Q: How can a small helical binder cover exposed hydrophobic side chains while also suiting the charged and polar groups around them? That is the problem at this site on a bacterial PIN domain-containing protein.

The target is: MRVLLDTFPFIWLTSEPSKLSRLSREVLSDQGNEFYLSDASVLELSLKYNDGSLDMPVTPRRWVKEQVKIWNIKSIGMTREYCYRLAELPYHHDDAIDRILAATALAEDMYLLTNEEELSKYPVSILW

The starting minibinder is: SEEEEKEKRVKKLAKEAFKKYKDNPMALLKYVFETYDGMDPEEKEIRDKALALASEYFAEANQ

Backbone model:
């Protein structure tokens, strides 16, 4: 499977993996799957680090670089195309990062690994 | 202290995990994730912290 990671599942992978569901842990440990991290998640993580709502042992630059290398997580940009597709989504909730992740997953035909209840309202394949 | 003993256990587990799995960190991830079910909350916490510390060792080794 090609799997796009939501922001917090990416963080929890090595900080608090016990917060991941059993299915998420099975998916994440299966070497046959490909995992992706969006620049939108890097933006969200960076904003939360900057405003103090996310406590991290190192900077987002160092954390993201190290973790994507260890776990072979691929990058996806936050392109104009995904922004346009966000505009075409049904408006189910007011979270721009969640909506761009849903748009990205739909555009790239990926599963979205997330525990966000609101994301299940979009026509995207959810893993949790 | 109880906190000092937890920290010692975390460090020991992380070093052992790194030694055993340094060439295949995904195998460590699979092993840890397969053993969480049925584990009490305190042991899960120790395992979470040990994996976090081992990932730092992998980061240093993988360059």
């Amino acid at each position: 499977m090609r799997v796009l990671l939501d922001t917090f599942p990416f963080i929890w992978l090595t900080s608090e993996p016990s917060k991941l569901s059993r299915l998420s842990r099975e998916v994440l440990s299966d070497q046959g799957n490909e995992f992706y991290l969006s620049d939108a998640s890097v933006l969200e993580l960076s904003l939360k680090y900057n405003d103090g709502s996310l406590d991290m042992p190192v900077t987002p630059r160092r954390w993201v670089k190290e973790q994507v290398k260890i776990w072979n997580i691929k990058s996806i940009g936050m392109t104009r195309e995904y922004c346009y597709r966000l505009a075409e989504l049904p408006y189910h909730h007011d979270d721009a990062i969640d909506r761009i992740l849903a748009a990205t997953a739909l555009a790239e035909d990926m599963y979205l690994l997330t525990n966000e209840e609101e994301l299940s309202k979009y026509p995207v394949s959810i893993l949790w | 202290s109880e906190e000092e003993e937890k920290e010692k256990r975390v460090k020991k587990l992380a070093k052992e995990a790194f030694k055993k799995y340094k060439d295949n960190p995904m195998a460590l991830l699979k092993y840890v994730f397969e053993t969480y079910d049925g584990m009490d909350p305190e042991e899960k916490e120790i395992r979470d912290k040990a994996l976090a510390l081992a990932s730092e060792y992998f980061a240093e080794a993988n360059q």

A: Burying nonpolar surface generally helps, while burying a charge without a partner is costly. Here all structures are predictions, and every change in binding is a model's assessment of them, not a measurement. Each variant mutates the best binder so far, the incumbent, and is compared with it.

Q: What do S55->V and Q63->D do?

A: The variant ranks about level, so the starting design stays. In helix 3, valine keeps serine's contact with target T14 and adds target W71, to no evident benefit. Binder position 63 has no stable contact either way.

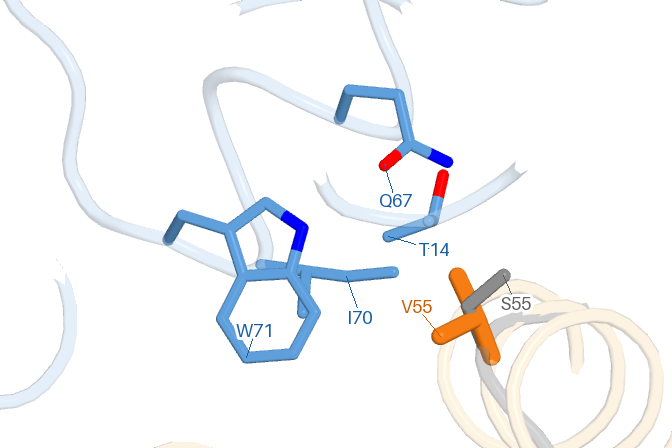
S55->V near target T14, Q67, I70 and W71, with the old side chain gray, the new one orange and target residues blue. Each close-up shows one of several predicted models, with close polar atoms joined by dashes; the text follows the consensus of the predictions, so the two can differ.

Q: And M26->S with D48->K?

A: It ranks far lower, with no reliable placement on the target. Binder M26 lay against target S29, Q31 and W71, while binder D48 hydrogen-bonded to target S18. Lost nonpolar surface or the reversed charge could be responsible.

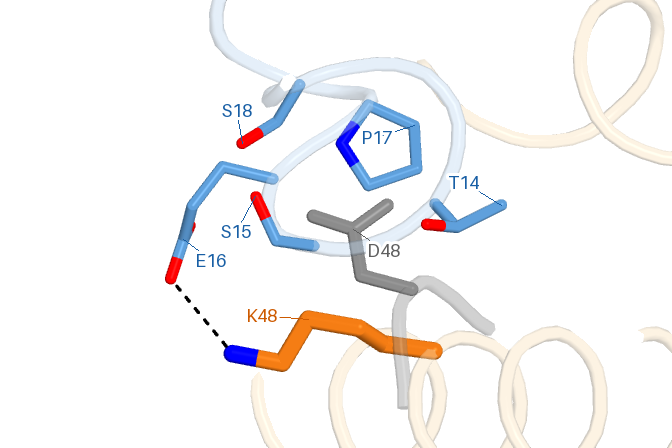
D48->K beside target T14 through S18.

Q: What about P25->M, M26->H, A27->Y and D37->Q?

A: These are computed to be very unfavorable, leaving the binding mode uncertain. They alter the helix 2 residues covering target I70 and W71 and remove the charge that pairs with target R22 and R25. No single mutation can be blamed.

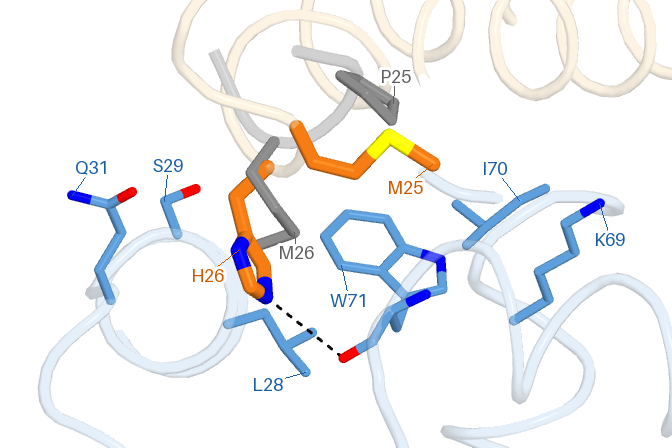
M26->H and P25->M near target S29, Q31, I70 and W71.

Q: How do D48->T and N62->Q fare?

A: They rank higher and make the new incumbent. Threonine keeps target P17 but gives up the hydrogen bonds to target S18, whose backbone now bonds to binder Y36. Glutamine still touches target K69, without the earlier backbone hydrogen bond. Binder F33 and L51 gain target L28 and T14 respectively, so the benefit may lie in how the neighbors settle.

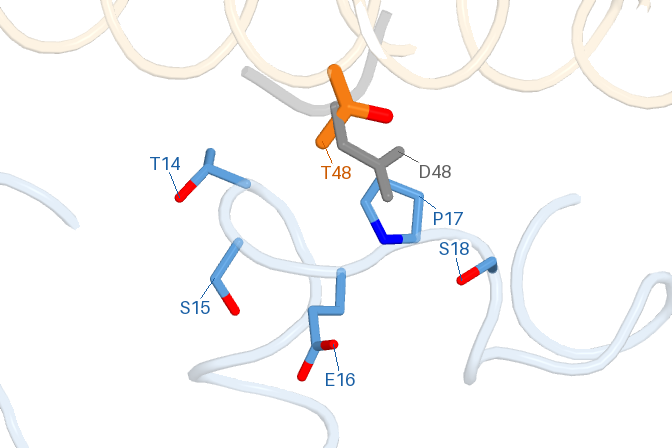
D48->T beside target E16, P17 and S18.

Q: What happens with M26->P alone?

A: It is computed to be favorable and is carried forward. Proline meets target Q31 and W71 just as methionine did, and binder L51 now reaches that tryptophan too. Proline often suits a helix's first turn, so it may steady the start of helix 2.

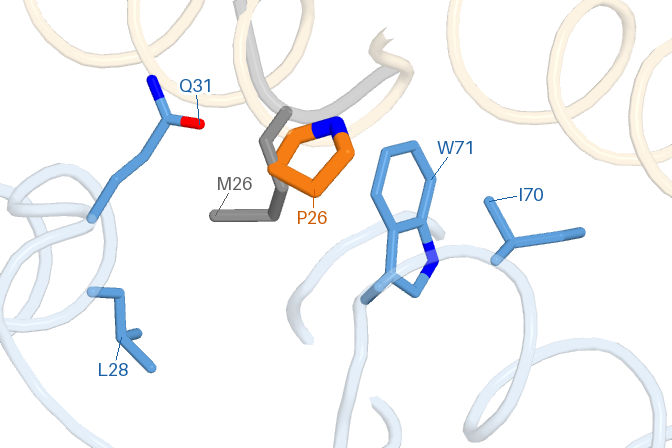
M26->P near target Q31 and W71.

Q: And Y31->P?

A: That ranks far lower, and no dependable complex emerges. The tyrosine had no persistent target contact, which suggests a structural cause: within helix 2, proline cannot donate the backbone hydrogen bond the helix needs.

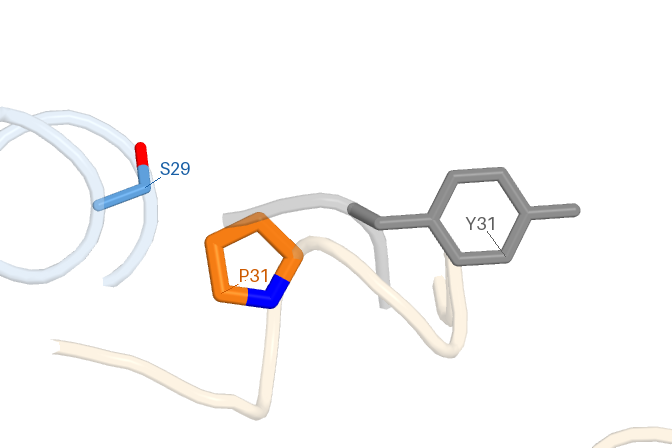
Y31->P overlaid on the earlier pose, with target S29.

Q: What of D37->A with Q62->E?

A: The pair is computed to be strongly unfavorable, and the binder's position becomes uncertain. Alanine cannot form aspartate's salt bridges with target R22 and R25. That is a plausible cause, though the glutamate, replacing a contact with target K69, may contribute.

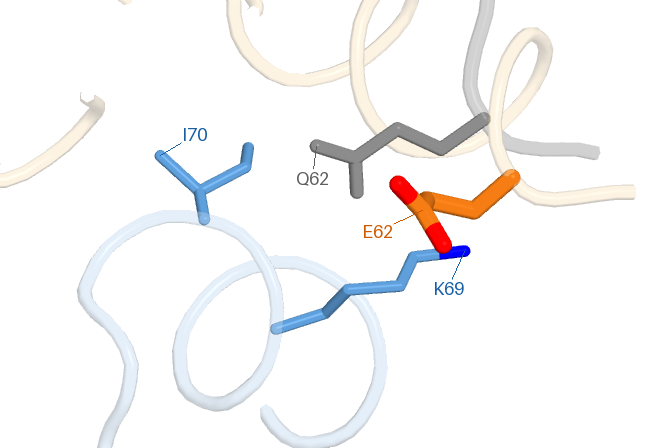
Q62->E near target K69 and I70.

Q: How does S55->D compare?

A: It ranks far below the incumbent, without a trustworthy pose. Serine only grazes target Q67, I70 and W71. Since valine was tolerated earlier, the likely trouble is a charge beside a largely nonpolar patch.

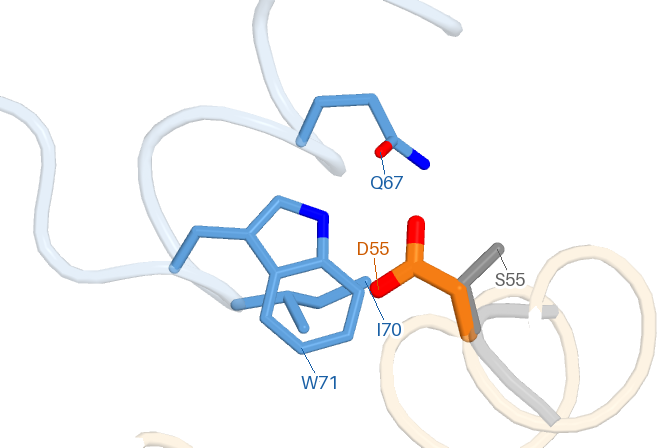
S55->D overlaid on the earlier pose, near target Q67, I70 and W71.

Q: And P25->L with F58->M?

A: This variant also ranks much lower and cannot be placed reliably. Both original residues rest on target I70, and the proline also meets target W71. The replacements remain hydrophobic, so the shape of one or both rings may matter.

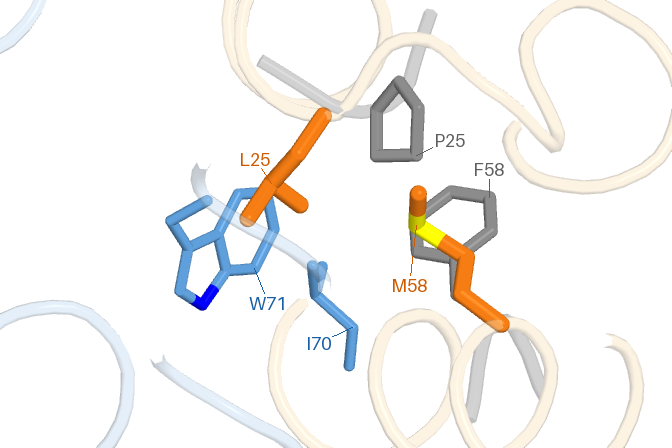
P25->L and F58->M overlaid on the earlier pose, with target I70 and W71.

Q: What does L51->F do?

A: It is computed to be roughly neutral, and leucine stays. Either side chain contacts target T14 and W71. Nearby contacts trade off, with binder L29 gaining target L13 and binder P25 losing target W71. The ring seems to fit without adding much.

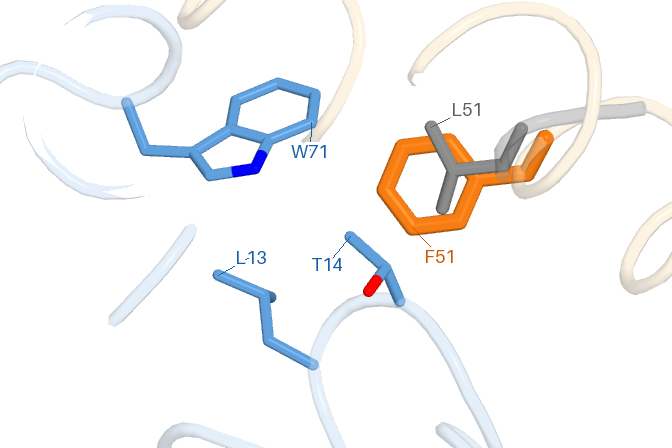
L51->F near target L13, T14 and W71.

Q: And R47->Q?

A: This ranks higher and becomes the incumbent. Neither residue at this helix 3 position holds a target contact. Binder Y36 regains target R25, but the contacts do not clearly explain the improvement.

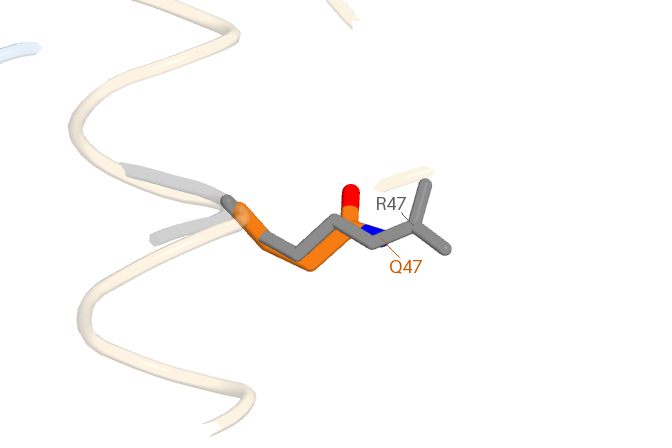
R47->Q, with no target residue close enough to draw.

Q: What follows from P25->Y, P26->Q, L51->S and F58->L?

A: The variant ranks far lower, with no convincing pose. All four original residues help cover target I70 or W71. Together the mutations probably dismantle that nonpolar fit, though their shares are unknown.

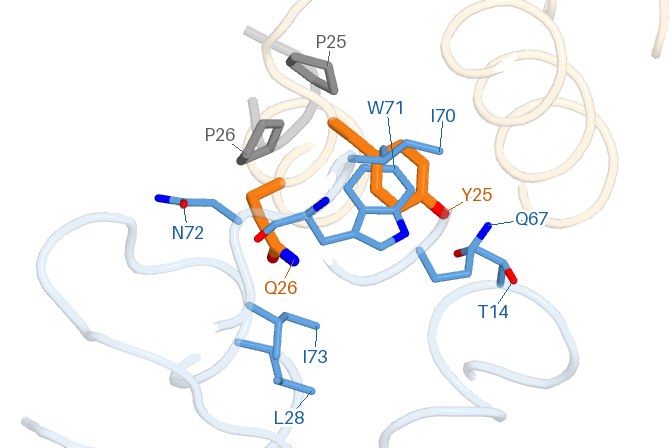
P25->Y and P26->Q overlaid on the earlier pose, near target I70, W71 and N72.

Q: How about E45->D?

A: The ranking is essentially unchanged, so it is not kept. The charge is preserved, and neither side chain engages the target. A new contact between binder T48 and target S15 brings no apparent advantage.

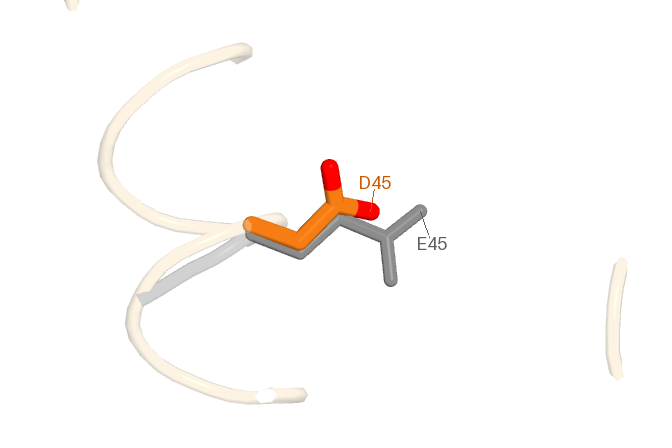
E45->D, with no target residue near enough to show.

Q: And D37->L, A52->S, A59->E and Q62->E?

A: They are computed to be highly unfavorable, leaving the complex unresolved. Leucine cannot pair with target R22 and R25, and glutamate replaces an alanine touching target E66, inviting repulsion. The mutations beside target T14 and K69 could also play a part.

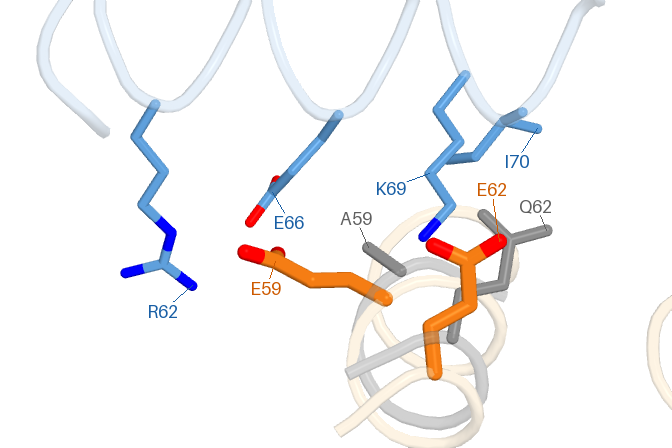
A59->E and Q62->E overlaid on the earlier pose, near target R62, E66 and K69.

Q: What does F58->R do by itself?

A: It ranks far lower. Phenylalanine lay against target I70, whereas arginine hydrogen-bonds to the backbone of target K69 and I70. The binder shifts, its P25 leaving target I70 and its P26 leaving target W71. The new bonds apparently cannot repay the lost nonpolar contact.

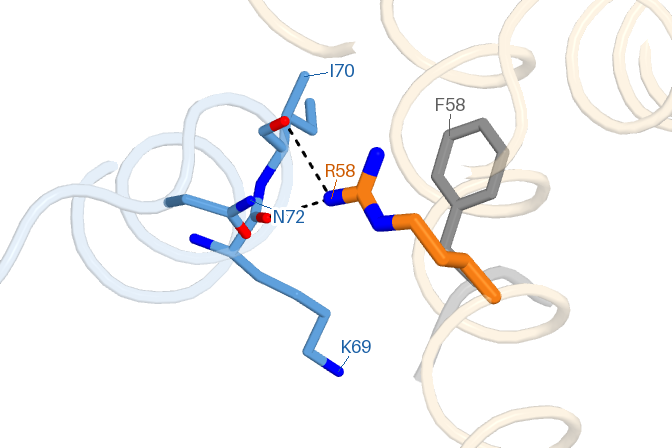
F58->R near target K69, I70 and N72, with the old binder overlaid on the new pose.

Q: What about P26->I with Y36->V?

A: The combination is computed to be very unfavorable. Isoleucine retains target Q31 and W71. Valine still touches target S18 but loses tyrosine's hydrogen bond there and its reach to target P17 and R25. That points toward the missing tyrosine, although neither mutation is isolated.

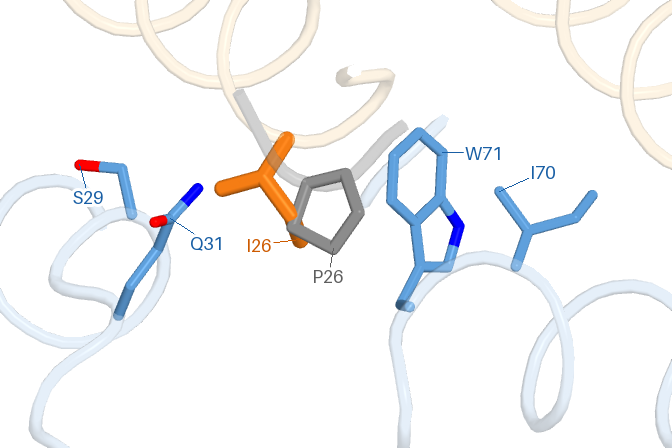
P26->I near target S29, Q31, I70 and W71.

Q: And P25->Y, A27->T, F33->L and D37->T?

A: Together they rank much lower, with no credible placement. Binder F33 spanned target L13, P17, L20, R25 and L28. Shrinking it, removing the salt bridges of binder D37 and enlarging binder P25 could each hurt.

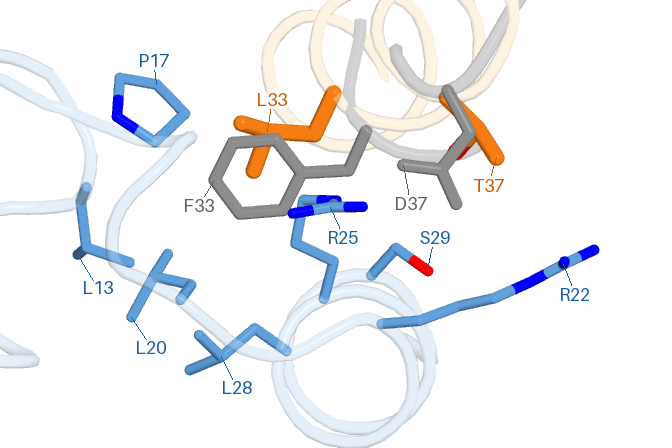
F33->L and D37->T overlaid on the earlier pose, near target L13, P17, R22 and R25.

Q: How do E7->M, E34->A, G38->K and T48->D fare?

A: The variant ranks higher, and all four enter the incumbent. Binder positions 7 and 38 make no lasting target contact before or after, and position 34 loses a marginal one with target S29. The restored aspartate touches target P17, as threonine did. Elsewhere, binder N24 gains a hydrogen bond to target Q31 and binder L29 gains target L13 and S29, while binder F33 loses target L20 and L28. The cause of the gain is unclear.

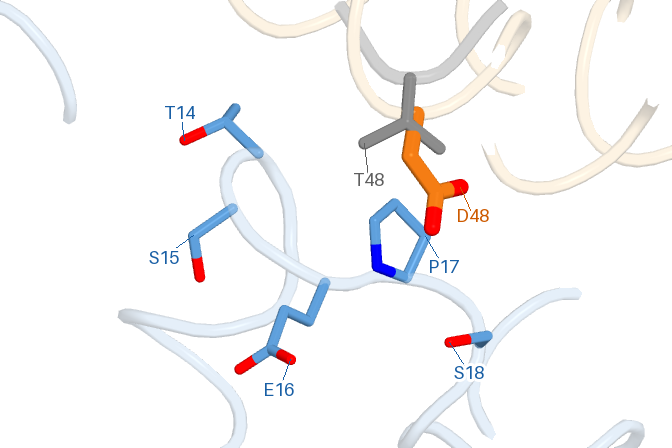
T48->D beside target E16, P17 and S18.

Q: And F33->I?

A: It is computed to be strongly unfavorable. Isoleucine keeps target R25 but loses target L13 and P17, and binder Y36 loses its hydrogen bond to target S18. A shorter, branched side chain seems unable to span the surface that the flat ring covers.

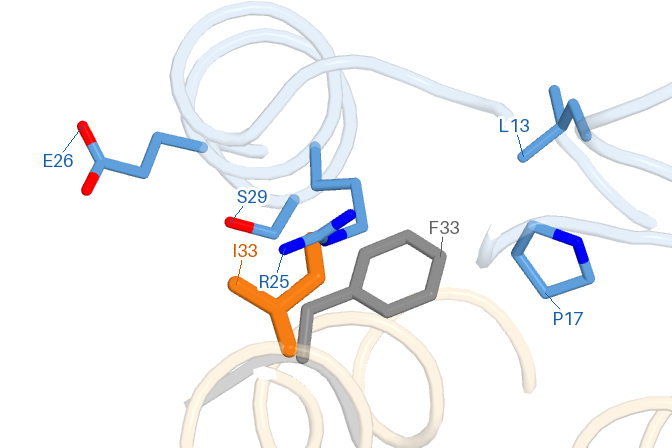
F33->I near target L13, P17 and R25.

Q: Which design is best overall?

A: The one carrying E7->M, M26->P, E34->A, G38->K, R47->Q and N62->Q. It ranks far higher than the start, and its interface is predicted with confidence.

Its sequence is: SEEEEKMKRVKKLAKEAFKKYKDNPPALLKYVFATYDKMDPEEKEIQDKALALASEYFAEAQQ

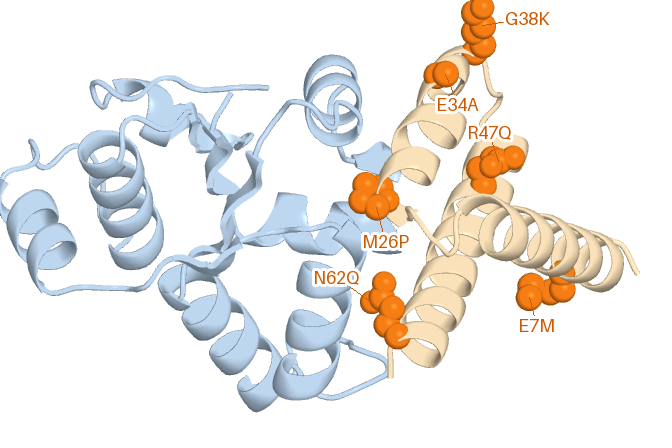
The final complex, with the target pale blue, the binder pale orange and side chains that differ from the start as orange spheres.

Q: So what does this target want from a binder?

A: The predictions favor close nonpolar cover of target I70 and W71, supplied by binder P25, P26, L29, L51 and F58, with phenylalanine also tolerated at 51. They favor aromatic rings at binder 33 and 36 across target P17 and R25, and an acid at binder 37 facing target R22 and R25. Single mutations support binder P26, F33 and F58; the case for P25, Y36 and D37 rests on contacts and combined mutations, and for L29 on contacts alone.

At the binder's edges, aspartate or threonine serves at 48, and glutamine at 62 meets target K69. The predictions argue against a charge at binder 55 or 58, proline in the middle of helix 2, smaller replacements for the interface aromatics and, less certainly, removing the acid that faces the two arginines.